# Minibinder variants against an Hcp1 family effector

The target was an Hcp1 family type VI secretion system effector from Rhodospirillales.

Target sequence: MAIYLKYASIKGDVTAEGFKDYIQLSSFQFGLGRGVASPLGSAADREASHPSLSEITVTKEYDVASSDLLKESLSGDGTAKANFAFTRTKSGGTGAEKYLEIKLEDVIISGYSMSSGGDRPAESISMNYVKIEFGNIPMKPDGTPDTSVKVSYDLAKMKMG

Starting binder sequence: QSLREFQRALIRRMARIFGASGVTDDDIDRILDVYVQLQFQANEESARFYVYEVDPDDPRRRRVLLAWEMPENQ

Backbone model:
């Protein structure tokens, strides 16, 4: 099982078939549900009623993409695309196949932190985005891909309303 | 399409991917009534999906609401 990232034209060191030059991630996370809690905590349907969707945070070990990702965090213009592939080993093979894909559009790296605590530094990267799309590639009982269904959301529409 | 409908679709899709049968729309709405953090982890053995309820005043204080695992050899 692996999480692979393709961020704009930045090259990582993944060698898996179909994912060459992707960036390997350790984790992928973000917040959702109801927004800000009221100071009163429980009374605040009118104050905390709005749904929210947070920035995406990923973790990775230091790799060949790290310097380019850091440069991108300093100079990015908010036009990048980011594709996350959630993969497993192919049935009966040695390659990798997607079971989930998440796509971001108009991405800015909004936070970059690095810590040393082992042989390779760990890194945490936060991404702001305008549009998120997710889908899965369902598997048939024989291990072949099924037709995927996609769901998307455009954050720009909230700003206009 | 509302942001809430997107959030429901996301949680519903994760339940299908991780084989969590019996998750109802009411269950999903209860999860989405608070602020939660979704986390994916992957290694050579498995993929794991967590949903945490997060204290809005202290993000380090979180409670596991869901924990699902998909093993590599299944």
């Amino acid at each position: 099982m692996a999480i692979y990232l393709k961020y704009a034209s930045i090259k990582g060191d993944v060698t898996a078939e179909g994912f060459k030059d992707y960036i390997q991630l350790s984790s992928f996370q973000f917040g959702l549900g109801r927004g800000v809690a009221s100071p009163l905590g429980s009374a605040a349907d009118r104050e905390a009623s709005h749904p929210s969707l947070s920035e995406i945070t990923v973790t990775k070990e230091y790799d060949v993409a790290s310097s380019d990702l850091l440069k991108e965090s300093l100079s990015g213009d908010g036009t990048a695309k980011a594709n996350f592939a959630f993969t497993r080993t192919k049935s009966g093979g040695t390659g990798a196949e997607k079971y989930l894909e998440i796509k971001l559009e108009d991405v800015i790296i909004s936070g970059y932190s690095m810590s040393s605590g082992g042989d390779r530094p760990a890194e945490s990267i936060s991404m702001n985005y305008v549009k998120i799309e997710f889908g899965n590639i369902p598997m048939k009982p024989d291990g072949t891909p099924d037709t995927s269904v996609k769901v998307s959301y455009d954050l720009a529409k909230m700003k206009m309303g | 399409q509302s942001l809430r409908e997107f959030q429901r679709a996301l949680i519903r899709r994760m339940a299908r991917i991780f084989g969590a049968s019996g998750v109802t729309d009411d269950d999903i709405d209860r999860i989405l009534d608070v602020y939660v953090q979704l986390q994916f982890q992957a290694n050579e053995e498995s993929a794991r999906f967590y949903v945490y309820e997060v204290d809005p005043d202290d993000p380090r204080r979180r409670r596991v609401l869901l924990a699902w695992e998909m093993p590599e050899n299944q």

All structures and outcomes here were computed rather than measured, and real binding may differ.

## Round 1: Y to F at position 35, A to R at position 42

The binder with F35 and R42 ranked far worse than the starting template. F35 traded target L32 for R34. In the binder's first strand, R42 lost alanine's contacts with target M1 and I3 and its backbone hydrogen bond to S26, suggesting that a long side chain fitted poorly there.

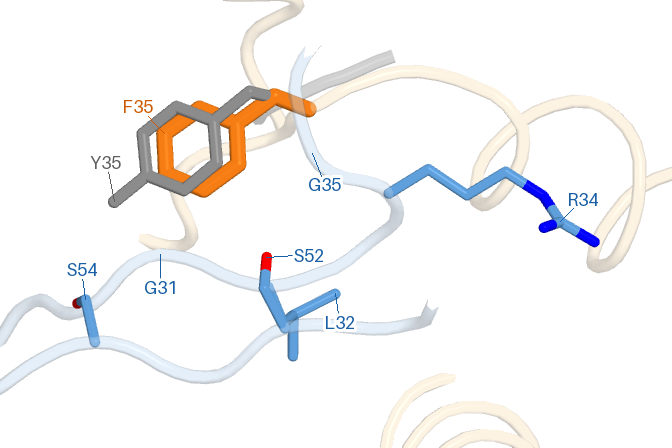
Y to F at position 35 near target G31, L32 and R34, with the old side chain gray, the new one orange and target residues blue. Dashes in these pictures mark polar contacts in a single prediction; the text counts only contacts that most of the models share.

## Round 2: Q to W at position 1, Q to Y at position 7

Predicted binding was essentially unchanged with W1 and Y7. In a shifted pose, W1 reached target M160, while Y7, in the first helix, preserved glutamine's contact with target L32 and its hydrogen bond to the G33 backbone. Neither mutation was retained.

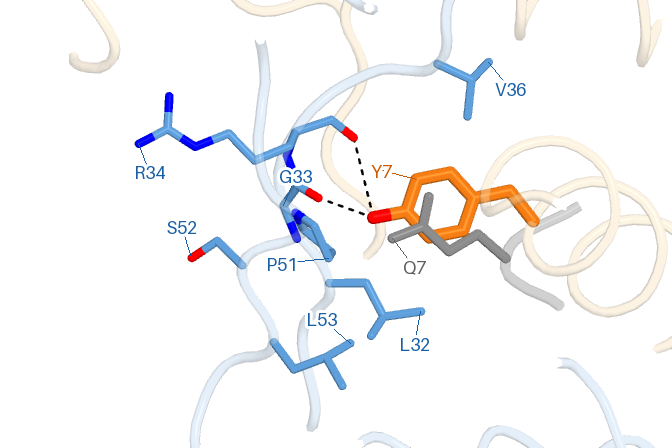
Q to Y at position 7, beside target L32, G33 and R34.

## Round 3: L to K at position 10, L to G at position 32

The calculation disfavored K10 with G32. The binder docked differently, and position 10 left target F30 and F134 for L32, perhaps because a charge suited that aromatic surface poorly. Binder G32 lost the backbone hydrogen bond to target R34.

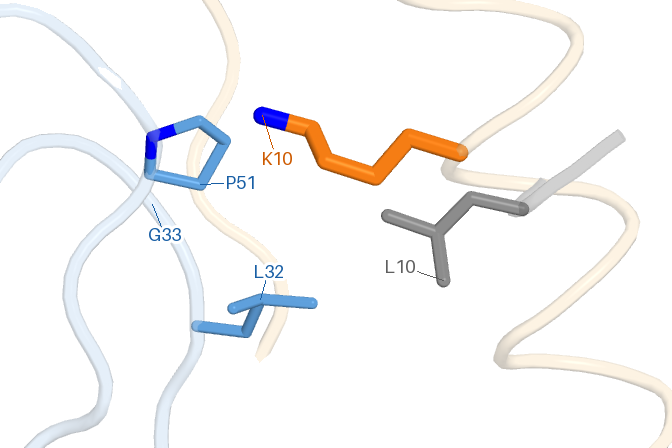
L to K at position 10 near target L32, G33 and P51, with the old binder overlaid on the new pose.

## Round 4: L to Y at position 38, A to V at position 47

Together, Y38 and V47 underperformed in silico. The first strand slid along the target, moving the backbone partner of position 38 from target F30 to L32. V47 added target Y99, but binder L3 lost target S52 and L53.

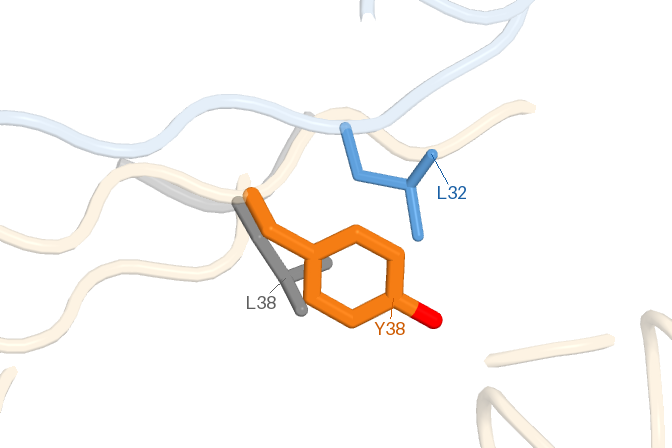
L to Y at position 38 near target L32, with the old binder overlaid on the new pose.

## Round 5: S to W at position 2, M to F at position 70

The variant with W2 and F70 ranked level with the template and was set aside. W2 lay against target Y153 and M158, and F70 added target R88 to methionine's contacts with M1 and Y99. As the pose shifted, binder L3 lost several partners, possibly offsetting these gains.

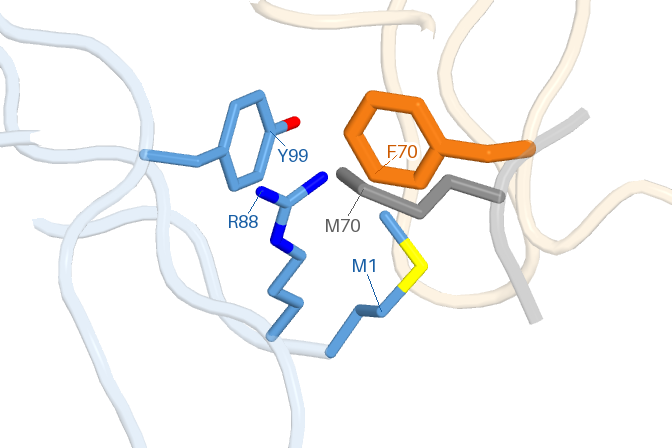
M to F at position 70, with target M1, R88 and Y99.

## Round 6: L to A at position 38, F to L at position 40

The smaller A38 and L40 were neither favored nor disfavored, and the template stayed. Their backbones now paired with target L32 and F30, respectively. A38 gave up leucine's packing, and L40 kept target F28 but lost F86 and L100. The contacts did not explain why these losses were tolerated.

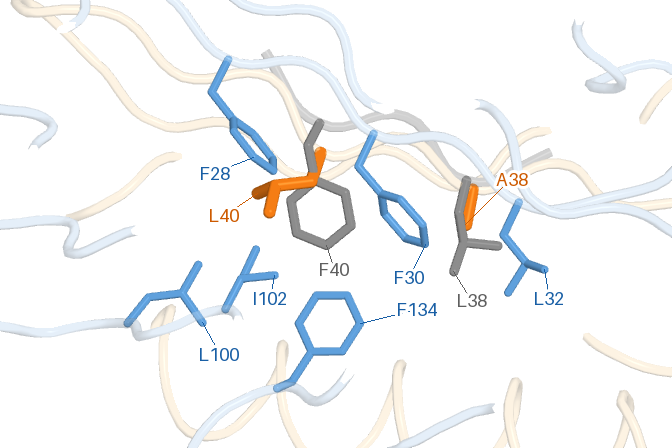
L to A at position 38 and F to L at position 40 near target F28, F30 and L32, with the old binder overlaid on the new pose.

## Round 7: E to L at position 72

L72 was predicted to strengthen binding and entered the template. The glutamate in this loop had hydrogen-bonded to target M1 and T89. Leucine instead rested against target R88 and Y99 and paired its backbone with T89, so a nonpolar group may have better suited the tyrosine ring and arginine stem.

The pose also shifted, leaving binder positions 38, 40 and 42 paired with target L32, F30 and F28, respectively.

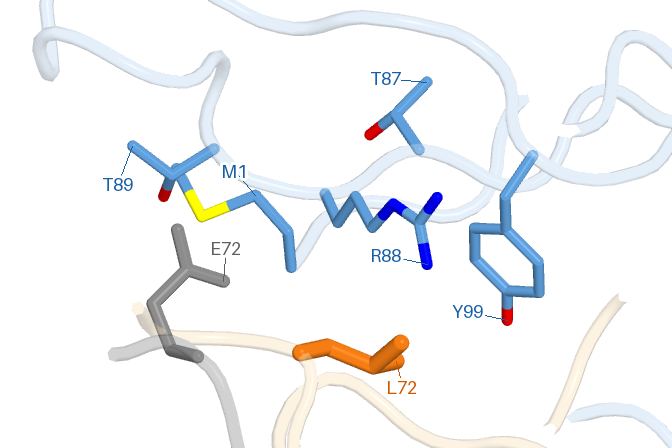
E to L at position 72, among target M1, R88, T89 and Y99.

## Round 8: L to E at position 10

E10 sharply reduced predicted binding. Leucine had covered target F134, whereas the variant could not be placed reliably on the target. Together with the lysine result, this suggested that burying either charge here was costly.

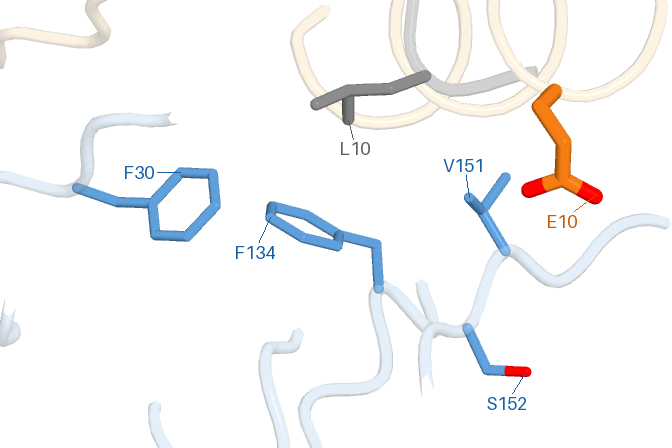
L to E at position 10 near target F30 and F134, with the variant overlaid on the earlier pose.

## Round 9: F to Y at position 6, D to E at position 57

The combination of Y6 and E57 ranked worse. Y6 kept most of phenylalanine's contacts but lost target F134, while position 57 made no lasting contact either way. The added hydroxyl may have been unwelcome in a largely nonpolar site.

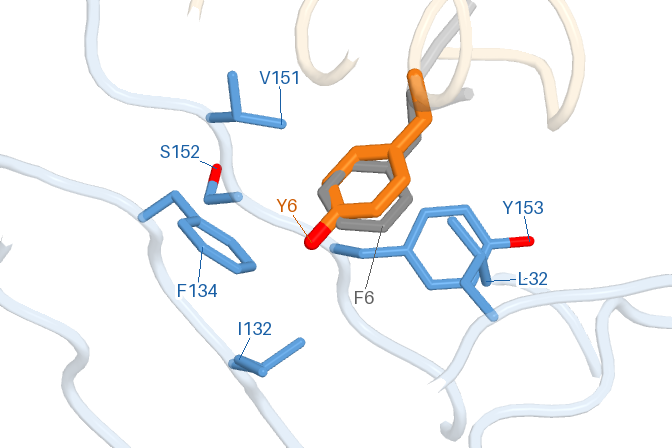
F to Y at position 6, with target L32, F134, V151 and Y153.

## Round 10: L to Y at position 38

On its own, Y38 was strongly disfavored by the calculation. It met target L32 as leucine had, but binder L3 lost target L32, and binder R13 lost target N136 and V151. Helix contacts had also been lost in round 4, so the bulky ring may have displaced the first helix.

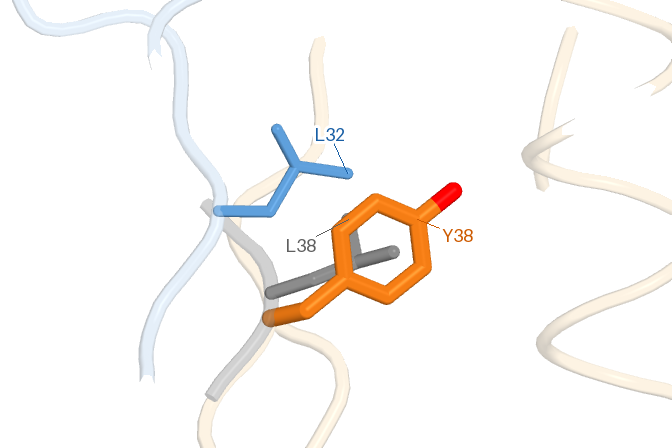
L to Y at position 38, beside target L32.

## Round 11: L to S at position 3, A to W at position 42

S3 with W42 was predicted to weaken binding greatly. Serine lost leucine's hold on target L32 and P51. W42 touched more of the target than alanine had and hydrogen-bonded to Y99, but binder E44 lost its bonds to target M1 and Q24. Either lost packing or crowding could have been responsible.

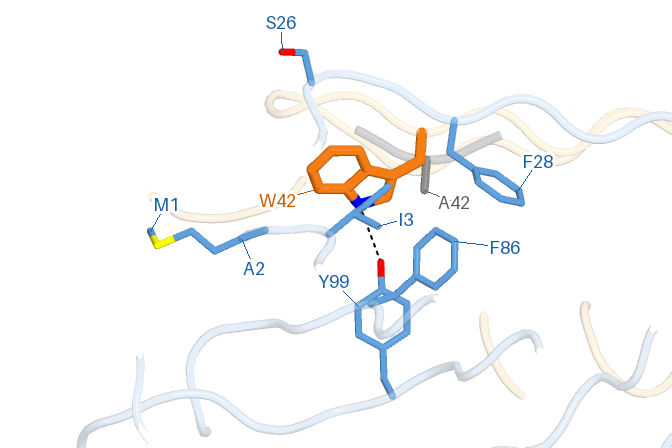
A to W at position 42, among target M1, I3, F28, F86 and Y99.

## Round 12: Q to A at position 41

A41 left predicted binding about the same and was not kept. Both glutamine and alanine only grazed target F28 and Q29, so this side chain apparently contributed little in that pose.

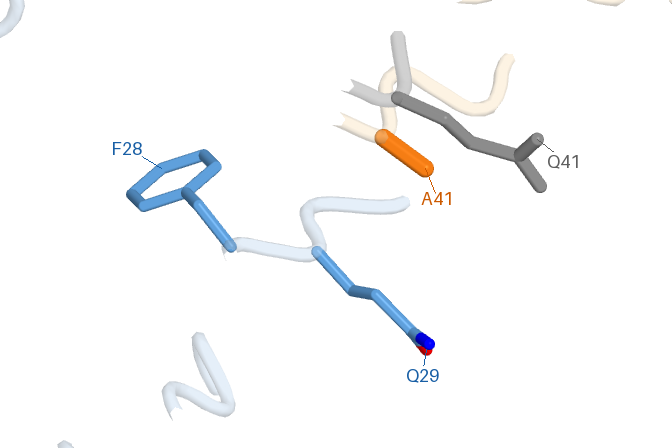
Q to A at position 41, next to target F28 and Q29.

## Round 13: I to E at position 17, M to Q at position 70

The pair E17 and Q70 underperformed by a wide margin in silico. E17 formed a salt bridge with target R88 and touched Y99, but lost isoleucine's contacts with L100 and N136. Q70 lost target Y99. The salt bridge seemingly could not replace the nonpolar packing.

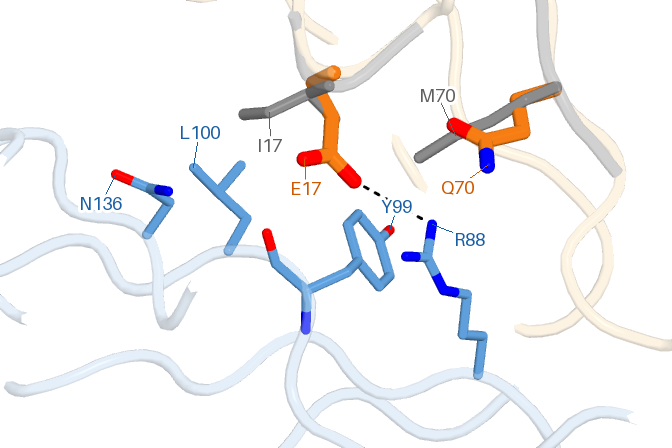
I to E at position 17 and M to Q at position 70, with target R88, Y99, L100 and N136.

## Round 14: F to V at position 40, P to E at position 56

Predicted binding fell steeply with V40 and E56. Valine kept the backbone bond to target F30 but no longer reached F28, F86 or L100. E56 merely brushed target L40, making the shortened side chain at position 40 the likelier cause.

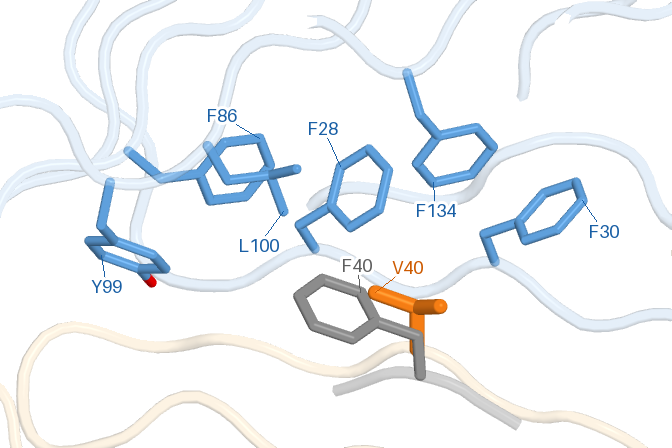
F to V at position 40, near target F28, F30, F86 and L100.

## Round 15: L to W at position 3, D to Q at position 57

W3 and Q57 made no clear difference to the ranking and were not adopted. Tryptophan added target G33, L53 and Y153 to leucine's contacts, while Q57 only skimmed target S38. The wider footprint brought no evident benefit.

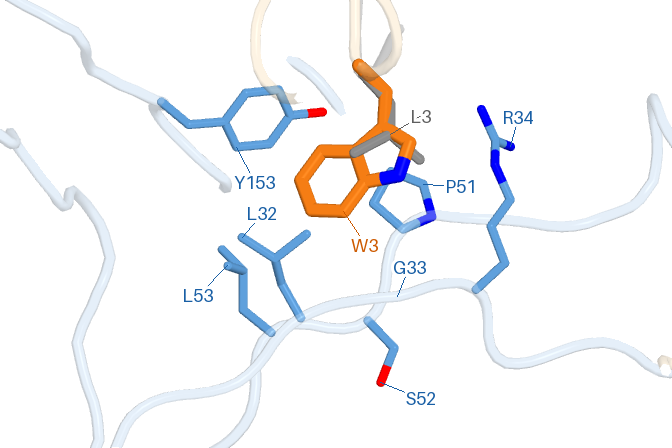
L to W at position 3, among target L32, P51, L53 and Y153.

## Round 16: Y to E at position 35, Q to W at position 39

The variant with E35 and W39 outperformed the template in silico and replaced it. E35 kept tyrosine's contact with target R34 and added a salt bridge to it. W39 spread over target Q29, F30, G31 and V36, where glutamine had made only glancing contact. The pose shifted, and binder Q37 and Q41 gained hydrogen bonds to target R34 and Q29, respectively. Neither mutation was tested alone.

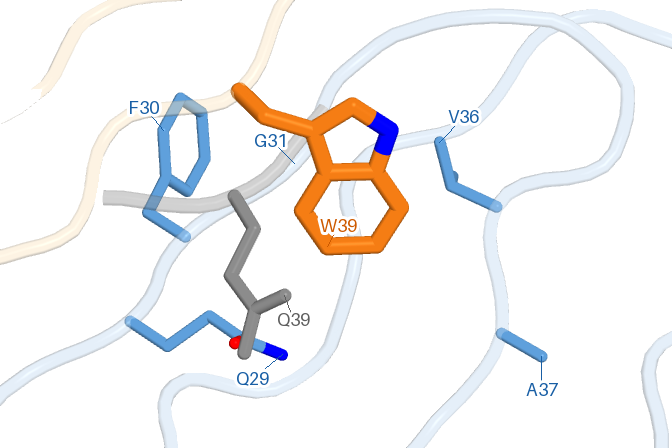
Q to W at position 39, with target Q29, F30, G31 and V36.

## Round 17: S to F at position 21, M to V at position 70

With F21 and V70, the binder ranked far worse. Position 21 had no stable target contact before or after. V70 lost target Y99, as Q70 had, whereas the tolerated F70 had kept it, suggesting that this contact mattered.

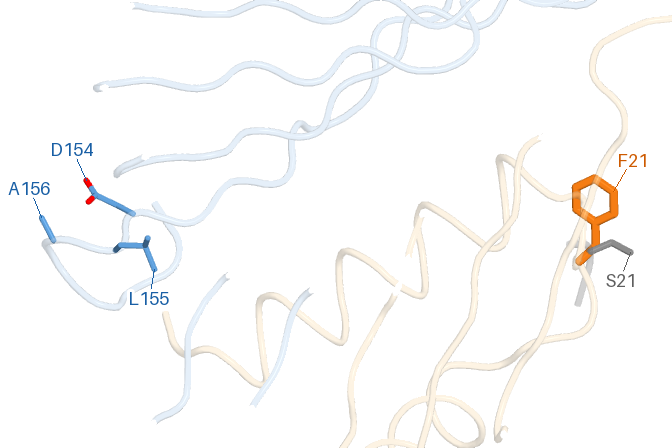
S to F at position 21, with target D154, L155 and A156.

## Round 18: R to L at position 13, A to V at position 20

L13 and V20 improved predicted binding, and both joined the template. By this stage, binder R13 had only faint contact with target G135, whereas leucine settled against target F134, N136, V149 and V151. Position 20 stayed off the interface, so the new hydrophobic packing was the more plausible cause, although it was not isolated.

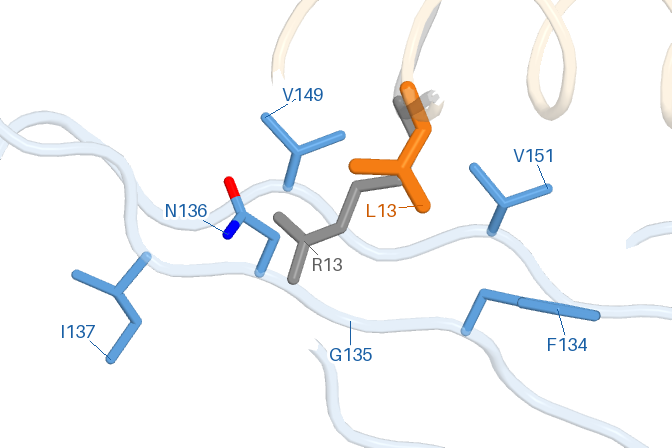
R to L at position 13, among target F134, N136, V149 and V151.

## Round 19: R to T at position 60

T60 was about neutral in the calculation and was not carried forward. The mutation removed only a marginal contact between this binder loop and target L40.

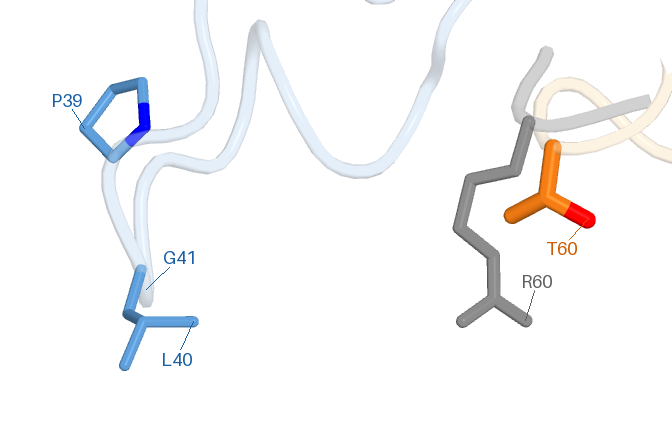
R to T at position 60, near target P39, L40 and G41.

## Final design

The best design was the round 18 variant, which ranked far better than the start and differed from it by L13, V20, E35, W39 and L72.

Final binder sequence: QSLREFQRALIRLMARIFGVSGVTDDDIDRILDVEVQLWFQANEESARFYVYEVDPDDPRRRRVLLAWEMPLNQ

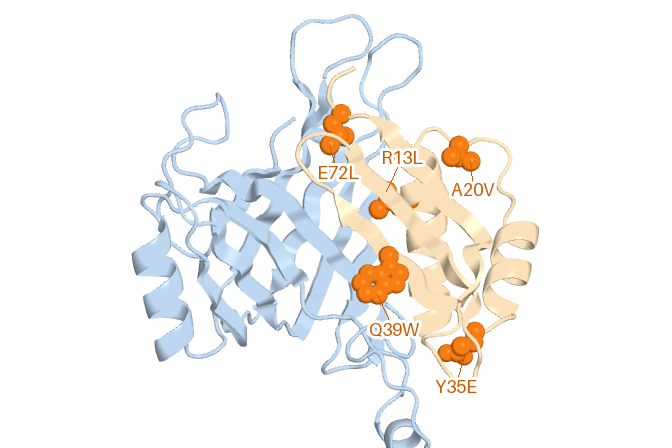
The final complex, with the target pale blue, the binder pale orange and side chains that differ from the start as orange spheres.

## What the predictions favored

The predictions favored a binder strand paired through positions 38, 40 and 42 with target L32, F30 and F28. Its best-ranked form had leucine at 38, phenylalanine at 40 reaching target F28, F86 and L100, and a small alanine at 42. Tryptophan at 39 was favored together with an acidic residue at 35 facing target R34.

The first helix did best with hydrophobic side chains at positions 3, 6, 10, 13 and 17, covering target L32, L100, F134 and V151. Near target Y99, the calculation favored leucine at binder position 72 and accepted methionine or phenylalanine at 70.

The clearest things to avoid were charge at position 10 and tyrosine at 38. Paired mutations also argued, less conclusively, against serine at 3, tyrosine at 6, glutamate at 17, valine at 40, bulky residues at 42, and glutamine or valine at 70.